# Pairing a minibinder with a bacterial DUF5615 protein

An exposed strand edge offers backbone hydrogen bonds to a partner, but the side chains around it must also be accommodated. On this bacterial DUF5615 domain-containing protein, hydrophobic patches lay among acidic and basic residues, so a binder had to cover nonpolar surface without stranding charges away from water.

Target sequence: MKIKLDENLPVSLAVALRQLGHDTDTVADENLCGCPDDAVWQGAQGEGRFLVTQDLDFSDARRFTPGTHAGILLLRLKEPGMTALEGHVLRLFRNEPVETWSGRLVIATDLKLRLR

Starting minibinder: SSDWDGNELEDEELFLREIFIEIMLDRLREFIRRNIERGRSREEIEREIREFFERMREEFRIMRRLFRSGRIIFLLQ

Here is the predicted structure of the unmutated complex.
């Protein structure tokens, strides 16, 4: 699939996603670091790219309406490091049917719930 | 609503509420941080916090609807 990685995601994640066969761009590679969310969004939409981000602003379904875009993976992980973040994302892309995520908002969280 | 198995629906609703509360709290923390960085007055921040909570009630209704239609997916790590 075509992917855009938002800023502050590790460059090694982009390399790994490319090795899995995904056409992956990053905000860092396009020298867009520090740009407003609108610039990142317009870049992803203009190329029909699935956006991977940690920015909660993209959870606003009124601004970023599922069904009108190429899809969003929003990462809300409380783990402290880039290595853990990369590991989680790669596990998702290896094990989940990510090609079905087009047009959807996918929220990945490590919220520990007591289901009892 | 139907007299469907209410316990399974309650569990799903509790799950969605817990995730939404975490998202809401993260948004609130970031909202406050941005307003402090902009040098806004205490009164301005308090007013915008009240508006924030009013908006979050509507956001939950939207998120719930989209979740039930499969347009939002939650993945537990």
């Amino acid at each position: 699939m075509k992917i855009k990685l938002d800023e502050n995601l590790p460059v090694s994640l982009a390399v790994a996603l490319r090795q899995l066969g995904h056409d992956t761009d990053t905000v860092a590679d396009e020298n867009l670091c520090g740009c407003p969310d609108d610039a990142v969004w317009q870049g992803a939409q203009g190329e029909g790219r699935f956006l991977v981000t940690q920015d909660l602003d993209f959870s606003d379904a009124r601004r970023f309406t599922p069904g009108t875009h190429a899809g969003i993976l929003l990462l809300r992980l409380k783990e402290p490091g880039m290595t853990a973040l990369e590991g989680h994302v790669l596990r998702l892309f290896r094990n989940e049917p990510v090609e079905t995520w087009s047009g959807r908002l996918v929220i990945a969280t490590d919220l520990k719930l007591r289901l009892r | 609503s139907s007299d469907w198995d209410g316990n399974e629906l309650e569990d799903e609703e509790l799950f969605l509420r817990e995730i939404f509360i975490e998202i809401m709290l993260d948004r609130l923390r970031e909202f406050i941080r941005r307003n402090i960085e902009r040098g806004r007055s205490r009164e301005e921040i308090e007013r915008e916090i009240r508006e924030f909570f009013e908006r979050m009630r509507e956001e939950f209704r939207i998120m719930r609807r989209l979740f039930r239609s499969g347009r939002i997916i939650f993945l537990l790590q």

All structures and binding effects described here were computed, and none was measured.

The 77-residue binder paired its C-terminal strand with target Leu105, Ile107 and Thr109. Its first helix lay across target Leu56, Arg76 and Leu111, and its second faced the target loop from Asp60 to Pro66. Each mutant was compared with the current lead, the best design up to that point.

## p.Glu22Asp

The swap p.Glu22Asp gave a predicted gain and became the current lead. In the first helix, glutamate had rested against target Leu111. Aspartate kept that contact and formed salt bridges with target Arg76, Lys78 and Arg114. The shorter side chain may have placed its charge more comfortably, although contacts also shifted elsewhere, and the bridges were not necessarily the cause.

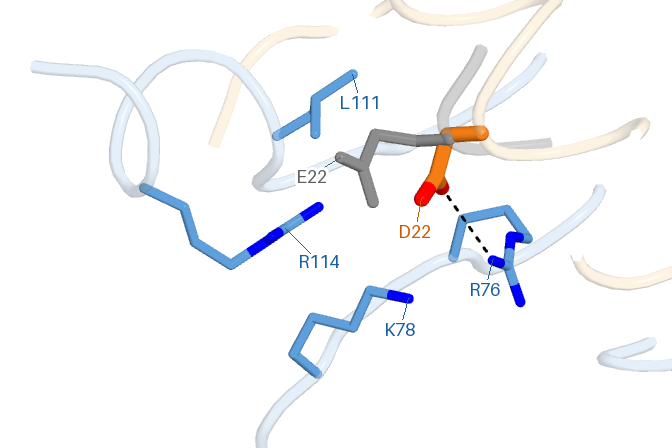
The p.Glu22Asp swap, with the old side chain gray, the new one orange, and target Arg76, Lys78, Leu111 and Arg114 blue. Throughout, dashed lines are the polar contacts of just the one model drawn; a bond that most other predictions lack is treated as absent in the text.

## p.Arg71Ile

Predicted binding was about unchanged by p.Arg71Ile, which was not kept. In the loop before the binder's strand, both residues touched target Pro66 and made a backbone hydrogen bond with target Leu105. Neither interaction requires a charge, which probably explains the tolerance.

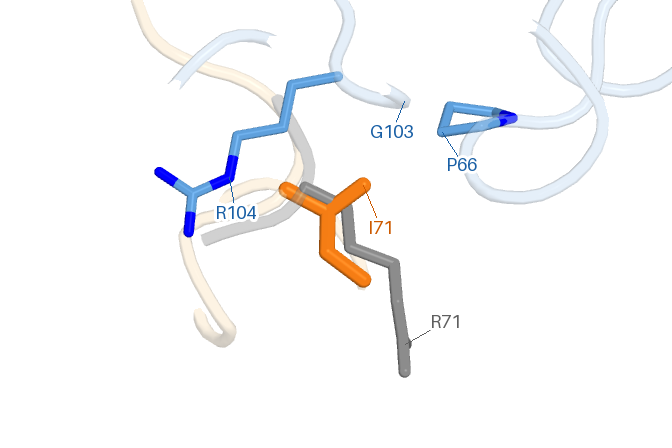
The p.Arg71Ile swap beside target Pro66, Gly103 and Arg104.

## p.Asp26Asn

The p.Asp26Asn mutant ranked worse and was dropped. This first-helix position still lay against target Leu56, but its salt bridge to target Arg76 disappeared. Because asparagine is nearly the same size as aspartate, the likeliest cause was the removal of negative charge near the arginine.

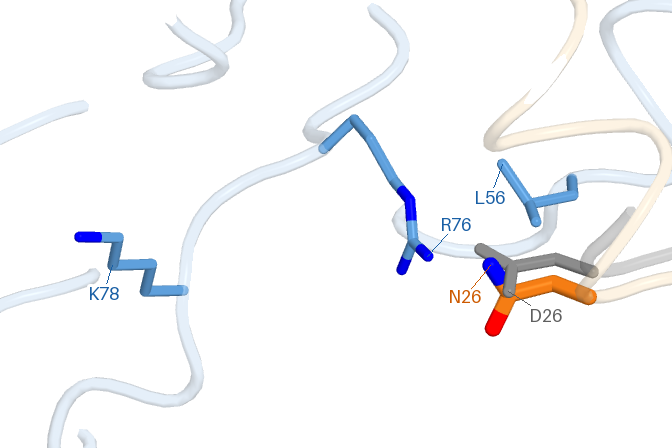
The p.Asp26Asn swap with target Leu56, Arg76 and Lys78.

## p.Phe74Leu

With p.Phe74Leu the ranking held level, and the current lead stayed. Leucine took over phenylalanine's contact from the binder's strand to target Ile107, suggesting that this aliphatic partner did not need an aromatic ring.

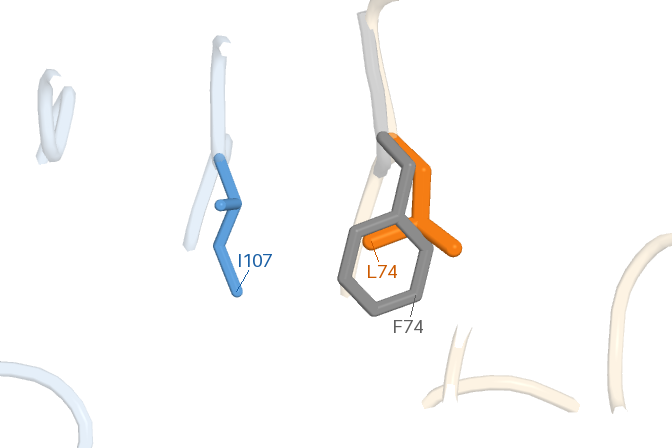
The p.Phe74Leu swap next to target Ile107.

## p.Ser1Thr + p.Ile19Leu + p.Phe74Trp + p.Gln77Phe

Together, these swaps were predicted to diminish binding, and none was retained. The binder's terminal Gln77 had hydrogen-bonded to target His88 and Arg91. Phenylalanine kept the backbone bond to target Thr109 but traded those polar links for packing against target His88, Leu92 and Ala108. On the binder's strand, bulky Trp74 only grazed target Ile107.

In the first helix, residue 19 moved from target Leu111 to Ile107, while the binder's first residue remained without a stable partner. Lost hydrogen bonds or a poorly seated tryptophan could have been responsible, but their effects could not be separated.

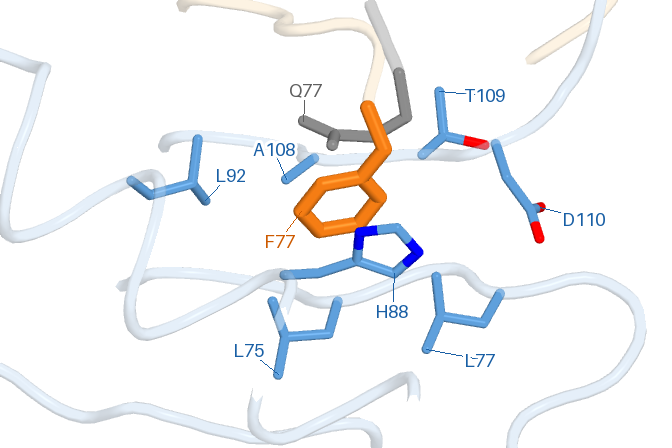
The p.Gln77Phe swap among target Leu77, His88, Leu92, Ala108, Thr109 and Asp110.

## p.Glu59Asn

The p.Glu59Asn mutant ranked better and took over as the current lead. Glutamate in the second helix had formed a salt bridge with target Arg62, at the price of sitting near the like charge of target Asp60. Asparagine instead settled against Asp60 and hydrogen-bonded to the backbone of target Ser59 and Ala61. Binder Arg27 also gained a salt bridge to target Asp57.

An amide can donate hydrogen bonds where a carboxylate can only accept them. That ability, with the relief of repulsion, plausibly outweighed the lost bridge.

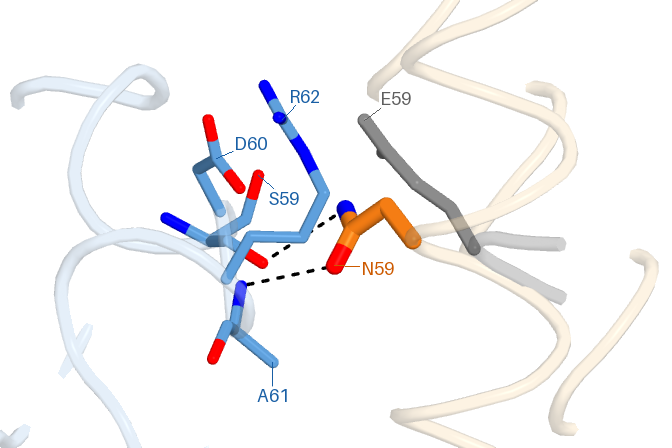
The p.Glu59Asn swap with target Ser59, Asp60, Ala61 and Arg62.

## p.Glu18Lys + p.Asp22Gly + p.Leu66Asn + p.Arg71Lys

This combination produced a large predicted loss and was discarded. In the current lead, first-helix Glu18 had touched target Leu113, Asp22 had paired with target Arg76, and binder Leu66 and Arg71 had met target Pro66. The mutant could not be placed reliably, so its contacts were unknown. Glycine may have loosened the helix, and removing acids while adding a lysine may have suited the basic patch poorly.

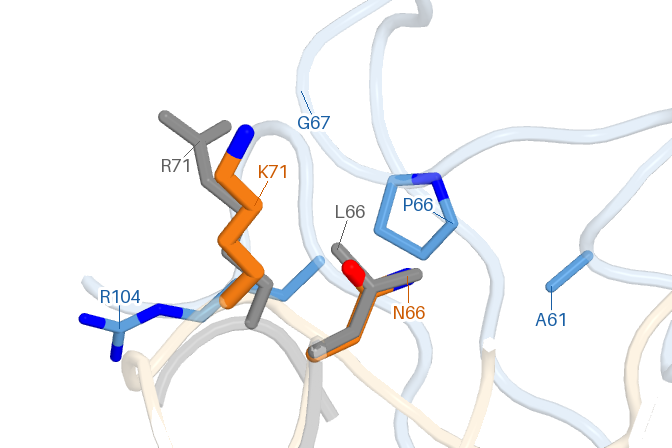
The p.Arg71Lys and p.Leu66Asn swaps, overlaid on the earlier design's pose near target Ala61, Pro66, Gly67 and Arg104.

## p.Leu75Ile

The swap p.Leu75Ile made no appreciable difference to the ranking and was set aside. This strand residue kept its backbone bonds to target Ile107 and Thr109 and its packing against target Glu96, Trp101 and Val106, while exchanging Ala108 for Leu92. The largely hydrophobic patch apparently accepted either branching pattern.

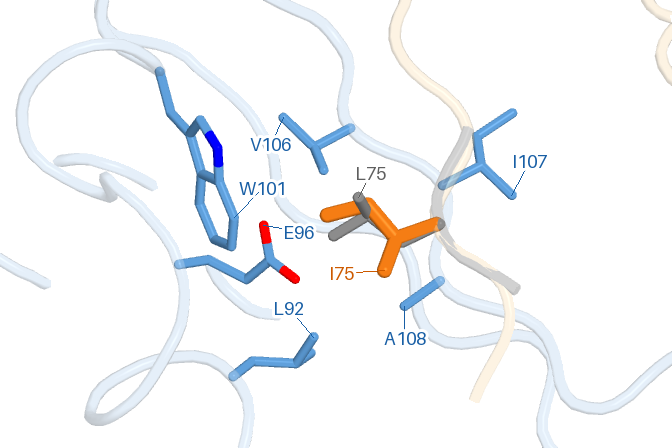
The p.Leu75Ile swap amid target Leu92, Glu96, Trp101, Val106, Ile107 and Ala108.

## p.Asp22Gln

Neither a gain nor a loss was predicted for p.Asp22Gln, so aspartate stayed. Glutamine preserved the first helix's contact with target Leu111 but gave up the salt bridge to target Arg76, while binder Arg34 gained one with target Asp57. The Arg76 bridge was therefore either dispensable or compensated, and it could not by itself explain aspartate's earlier advantage over glutamate.

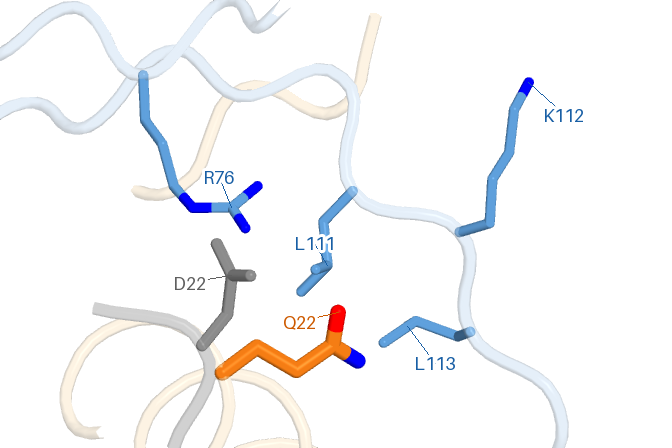
The p.Asp22Gln swap near target Arg76, Leu111, Lys112 and Leu113.

## p.Glu58Pro

The p.Glu58Pro mutant ranked far worse and was abandoned. Glutamate had leaned on target Arg62 from the second helix, and with proline no dependable arrangement of the complex emerged. Proline lacks the amide hydrogen needed for helical bonding, so damage to the helix was a likely cause.

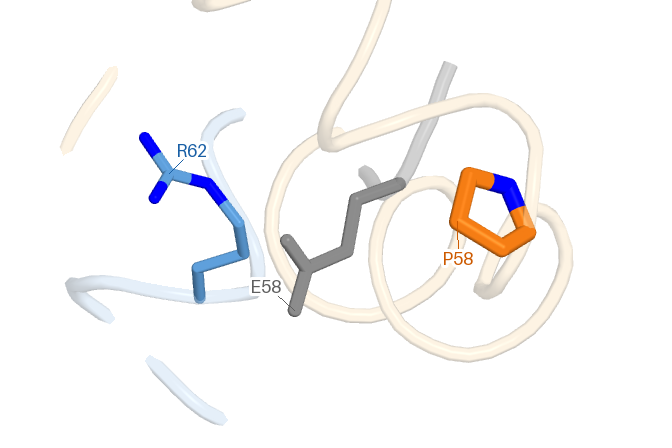
The p.Glu58Pro swap, superimposed on the earlier design's pose beside target Arg62.

## p.Leu76Phe

The ranking was essentially unmoved by p.Leu76Phe, and it was not adopted. Near the end of the binder's strand, leucine had only brushed target Thr109 and Leu111, whereas phenylalanine lay against target Thr109 and Lys112. Extra packing on these polar residues seemed to be worth little.

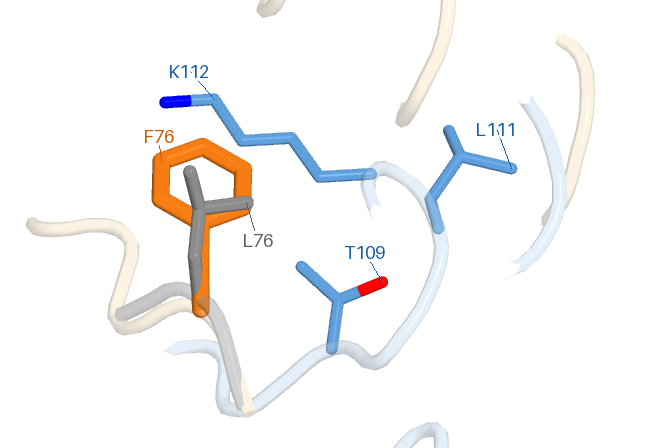
The p.Leu76Phe swap with target Thr109, Leu111 and Lys112.

## p.Asp26Glu + p.Leu66Ala + p.Arg71Asn + p.Phe74Val

This set was predicted to boost binding, and all its swaps entered the current lead. First-helix Glu26 stayed against target Leu56 and Arg76, preserving a nearby negative charge although the salt bridge was gone. Second-helix Ala66 still reached target Pro66, and loop residue Asn71 added target Gly67 to its contacts. On the strand, Val74 merely skimmed target Ile107 and Thr109.

Binder Ile72 and Leu75 gained contacts with target Pro66 and Leu92, respectively. Smaller side chains may have let the loop and strand settle more closely, but no single swap could be credited.

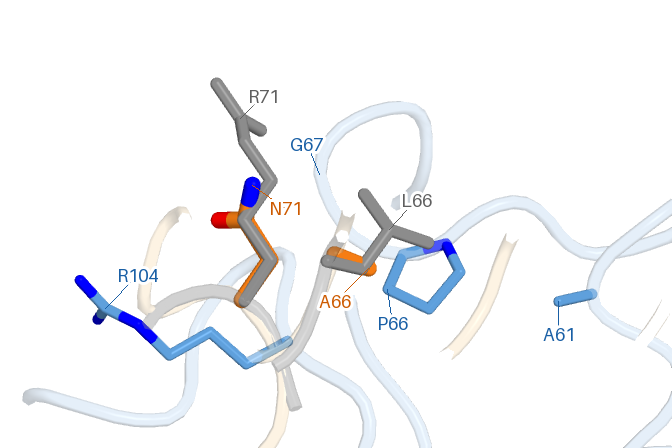
The p.Arg71Asn and p.Leu66Ala swaps beside target Ala61, Pro66, Gly67 and Arg104.

## p.Leu14Glu

The p.Leu14Glu mutant ranked alongside the current lead and did not replace it. Neither residue made lasting contact with the target from this first-helix position, which was presumably why a new charge mattered so little.

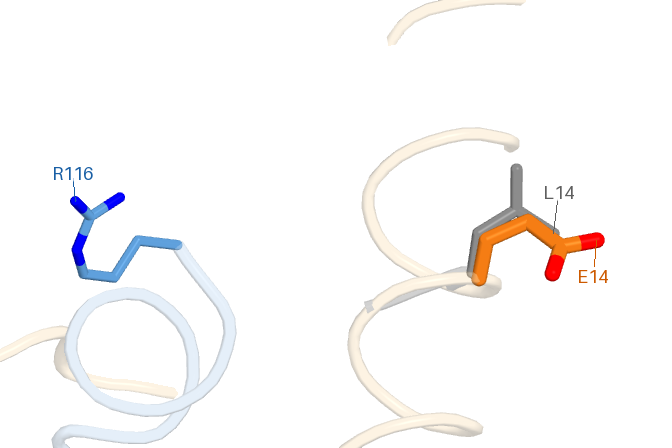
The p.Leu14Glu swap, shown with target Arg116.

## p.Ile23Asp

A large predicted loss followed p.Ile23Asp, and isoleucine was retained. Both residues touched target Leu56 from the first helix, and aspartate even added a salt bridge to target Arg76. However, binder Phe15 lost target Lys112, and binder Ile19 lost target Ile107 and Thr109. Stripping water from a carboxylate beside a leucine, together with disturbed packing along the helix, probably cost more than the ion pair returned.

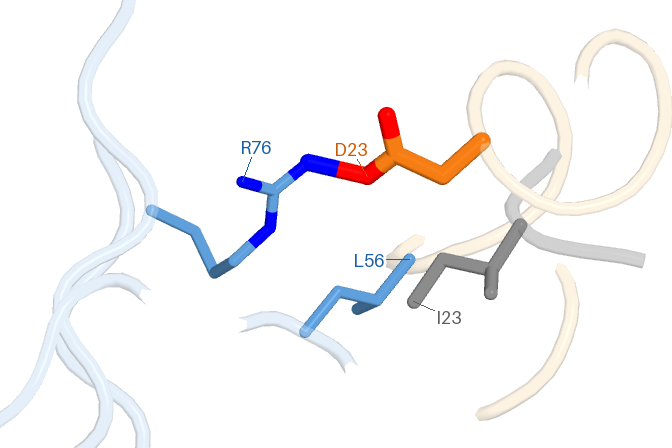
The p.Ile23Asp swap near target Leu56 and Arg76, with the old binder overlaid on the new pose.

## p.Glu18Leu + p.Met63Leu + p.Ile73Val + p.Leu75Val

These swaps left predicted binding much the same and were not carried forward. First-helix Leu18 and second-helix Leu63 turned glancing contacts into packing on target Leu113 and Ala61, respectively. On the strand, Val73 lost target Arg104 and Val75 lost target Trp101 and Val106, yet both kept their backbone bonds. Strand pairing may have sustained the interface, or small gains and losses may have cancelled.

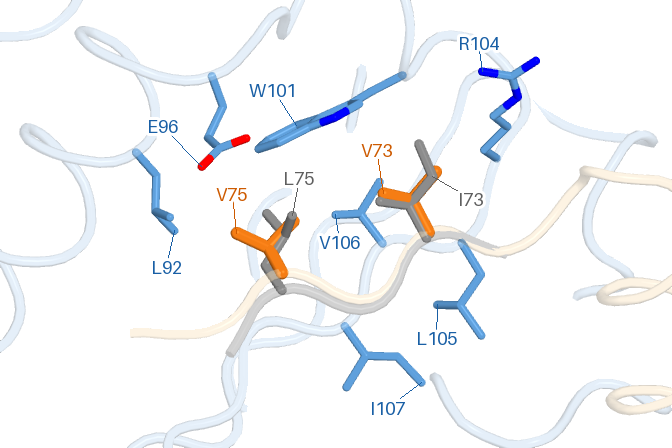
The p.Leu75Val and p.Ile73Val swaps with target Leu92, Glu96, Trp101 and Arg104 through Ile107.

## p.Phe15Ser + p.Arg55Leu + p.Val74Arg + p.Gln77Asn

This mutant ranked far worse, leaving the current lead in place. First-helix Ser15 lost phenylalanine's packing on target Leu111 and Lys112. Terminal Asn77, a methylene shorter than glutamine, kept only its backbone bond to target Thr109, surrendering its packing and the hydrogen bond to target Arg91.

Second-helix Leu55 still met target Arg62, while Arg74 on the strand made scant contact with target Ile107. Binder Asp22 and Glu26 also disengaged from target Arg76. The damage appeared widespread and could not be assigned to one swap.

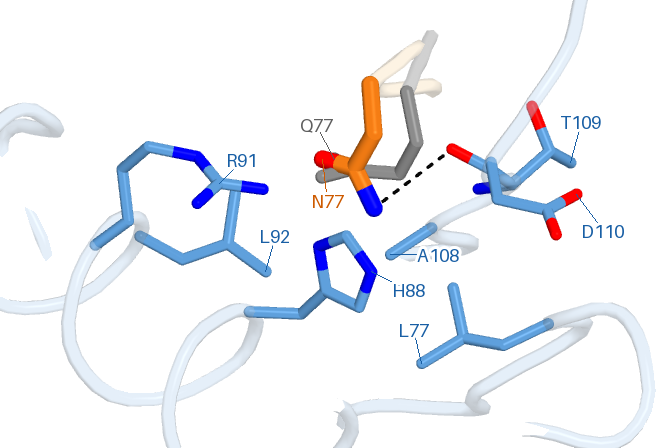
The p.Gln77Asn swap among target Leu77, His88, Arg91, Leu92, Ala108, Thr109 and Asp110.

## p.Asp5Tyr

No real change was predicted for p.Asp5Tyr, and it was left out. In the binder's N-terminal loop, neither residue engaged the target steadily, so the ring apparently had nothing to cover.

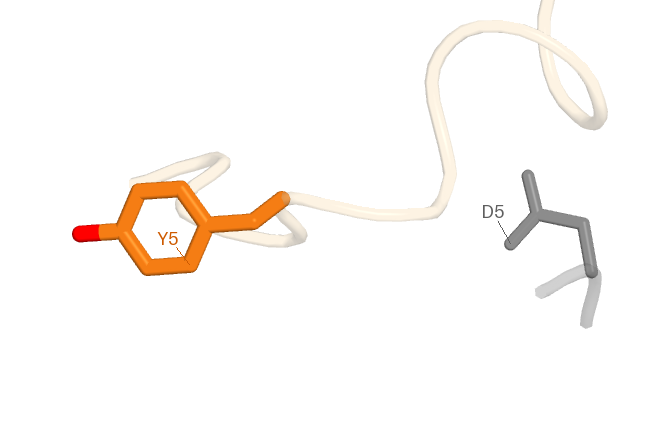
The p.Asp5Tyr swap, with the old binder overlaid on the new pose and no target residue near enough to draw.

## The final design

The best design carried p.Glu22Asp + p.Asp26Glu + p.Glu59Asn + p.Leu66Ala + p.Arg71Asn + p.Phe74Val. It ranked far better than the start, and its interface was modelled with confidence.

Final sequence: SSDWDGNELEDEELFLREIFIDIMLERLREFIRRNIERGRSREEIEREIREFFERMRENFRIMRRAFRSGNIIVLLQ

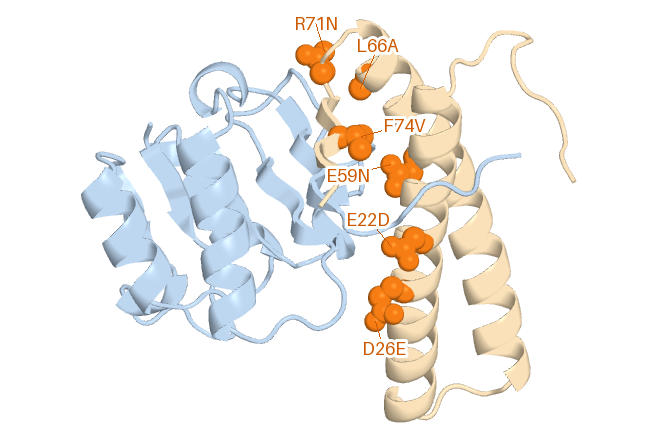
The final complex, with the target pale blue, the binder pale orange and side chains that differ from the start as orange spheres.

## What the target asked of a binder

The predictions favored backbone pairing from binder positions 71, 73, 75 and 77 to target Leu105, Ile107 and Thr109. Aliphatic side chains suited binder positions 73 and 75, with some latitude in shape, and position 74 needed no ring. Binder Gln77 reached target Arg91, and binder Phe15 covered target Leu111 and Lys112. Both seemed worth keeping, although they were replaced only in combinations.

On the binder's helices, the predictions favored a hydrophobic residue at 23 against target Leu56, an acid at 26 near target Arg76, and a neutral amide at 59 beside target Asp60. Aspartate or glutamine served at binder position 22, and smaller residues at 66 and 71 fitted against target Pro66 as part of a joint change.

The choices to avoid, on these predictions, were proline within the second helix, loss of the charge at binder position 26, an acid facing target Asp60, and a carboxylate in place of binder Ile23, even when it offered a new salt bridge.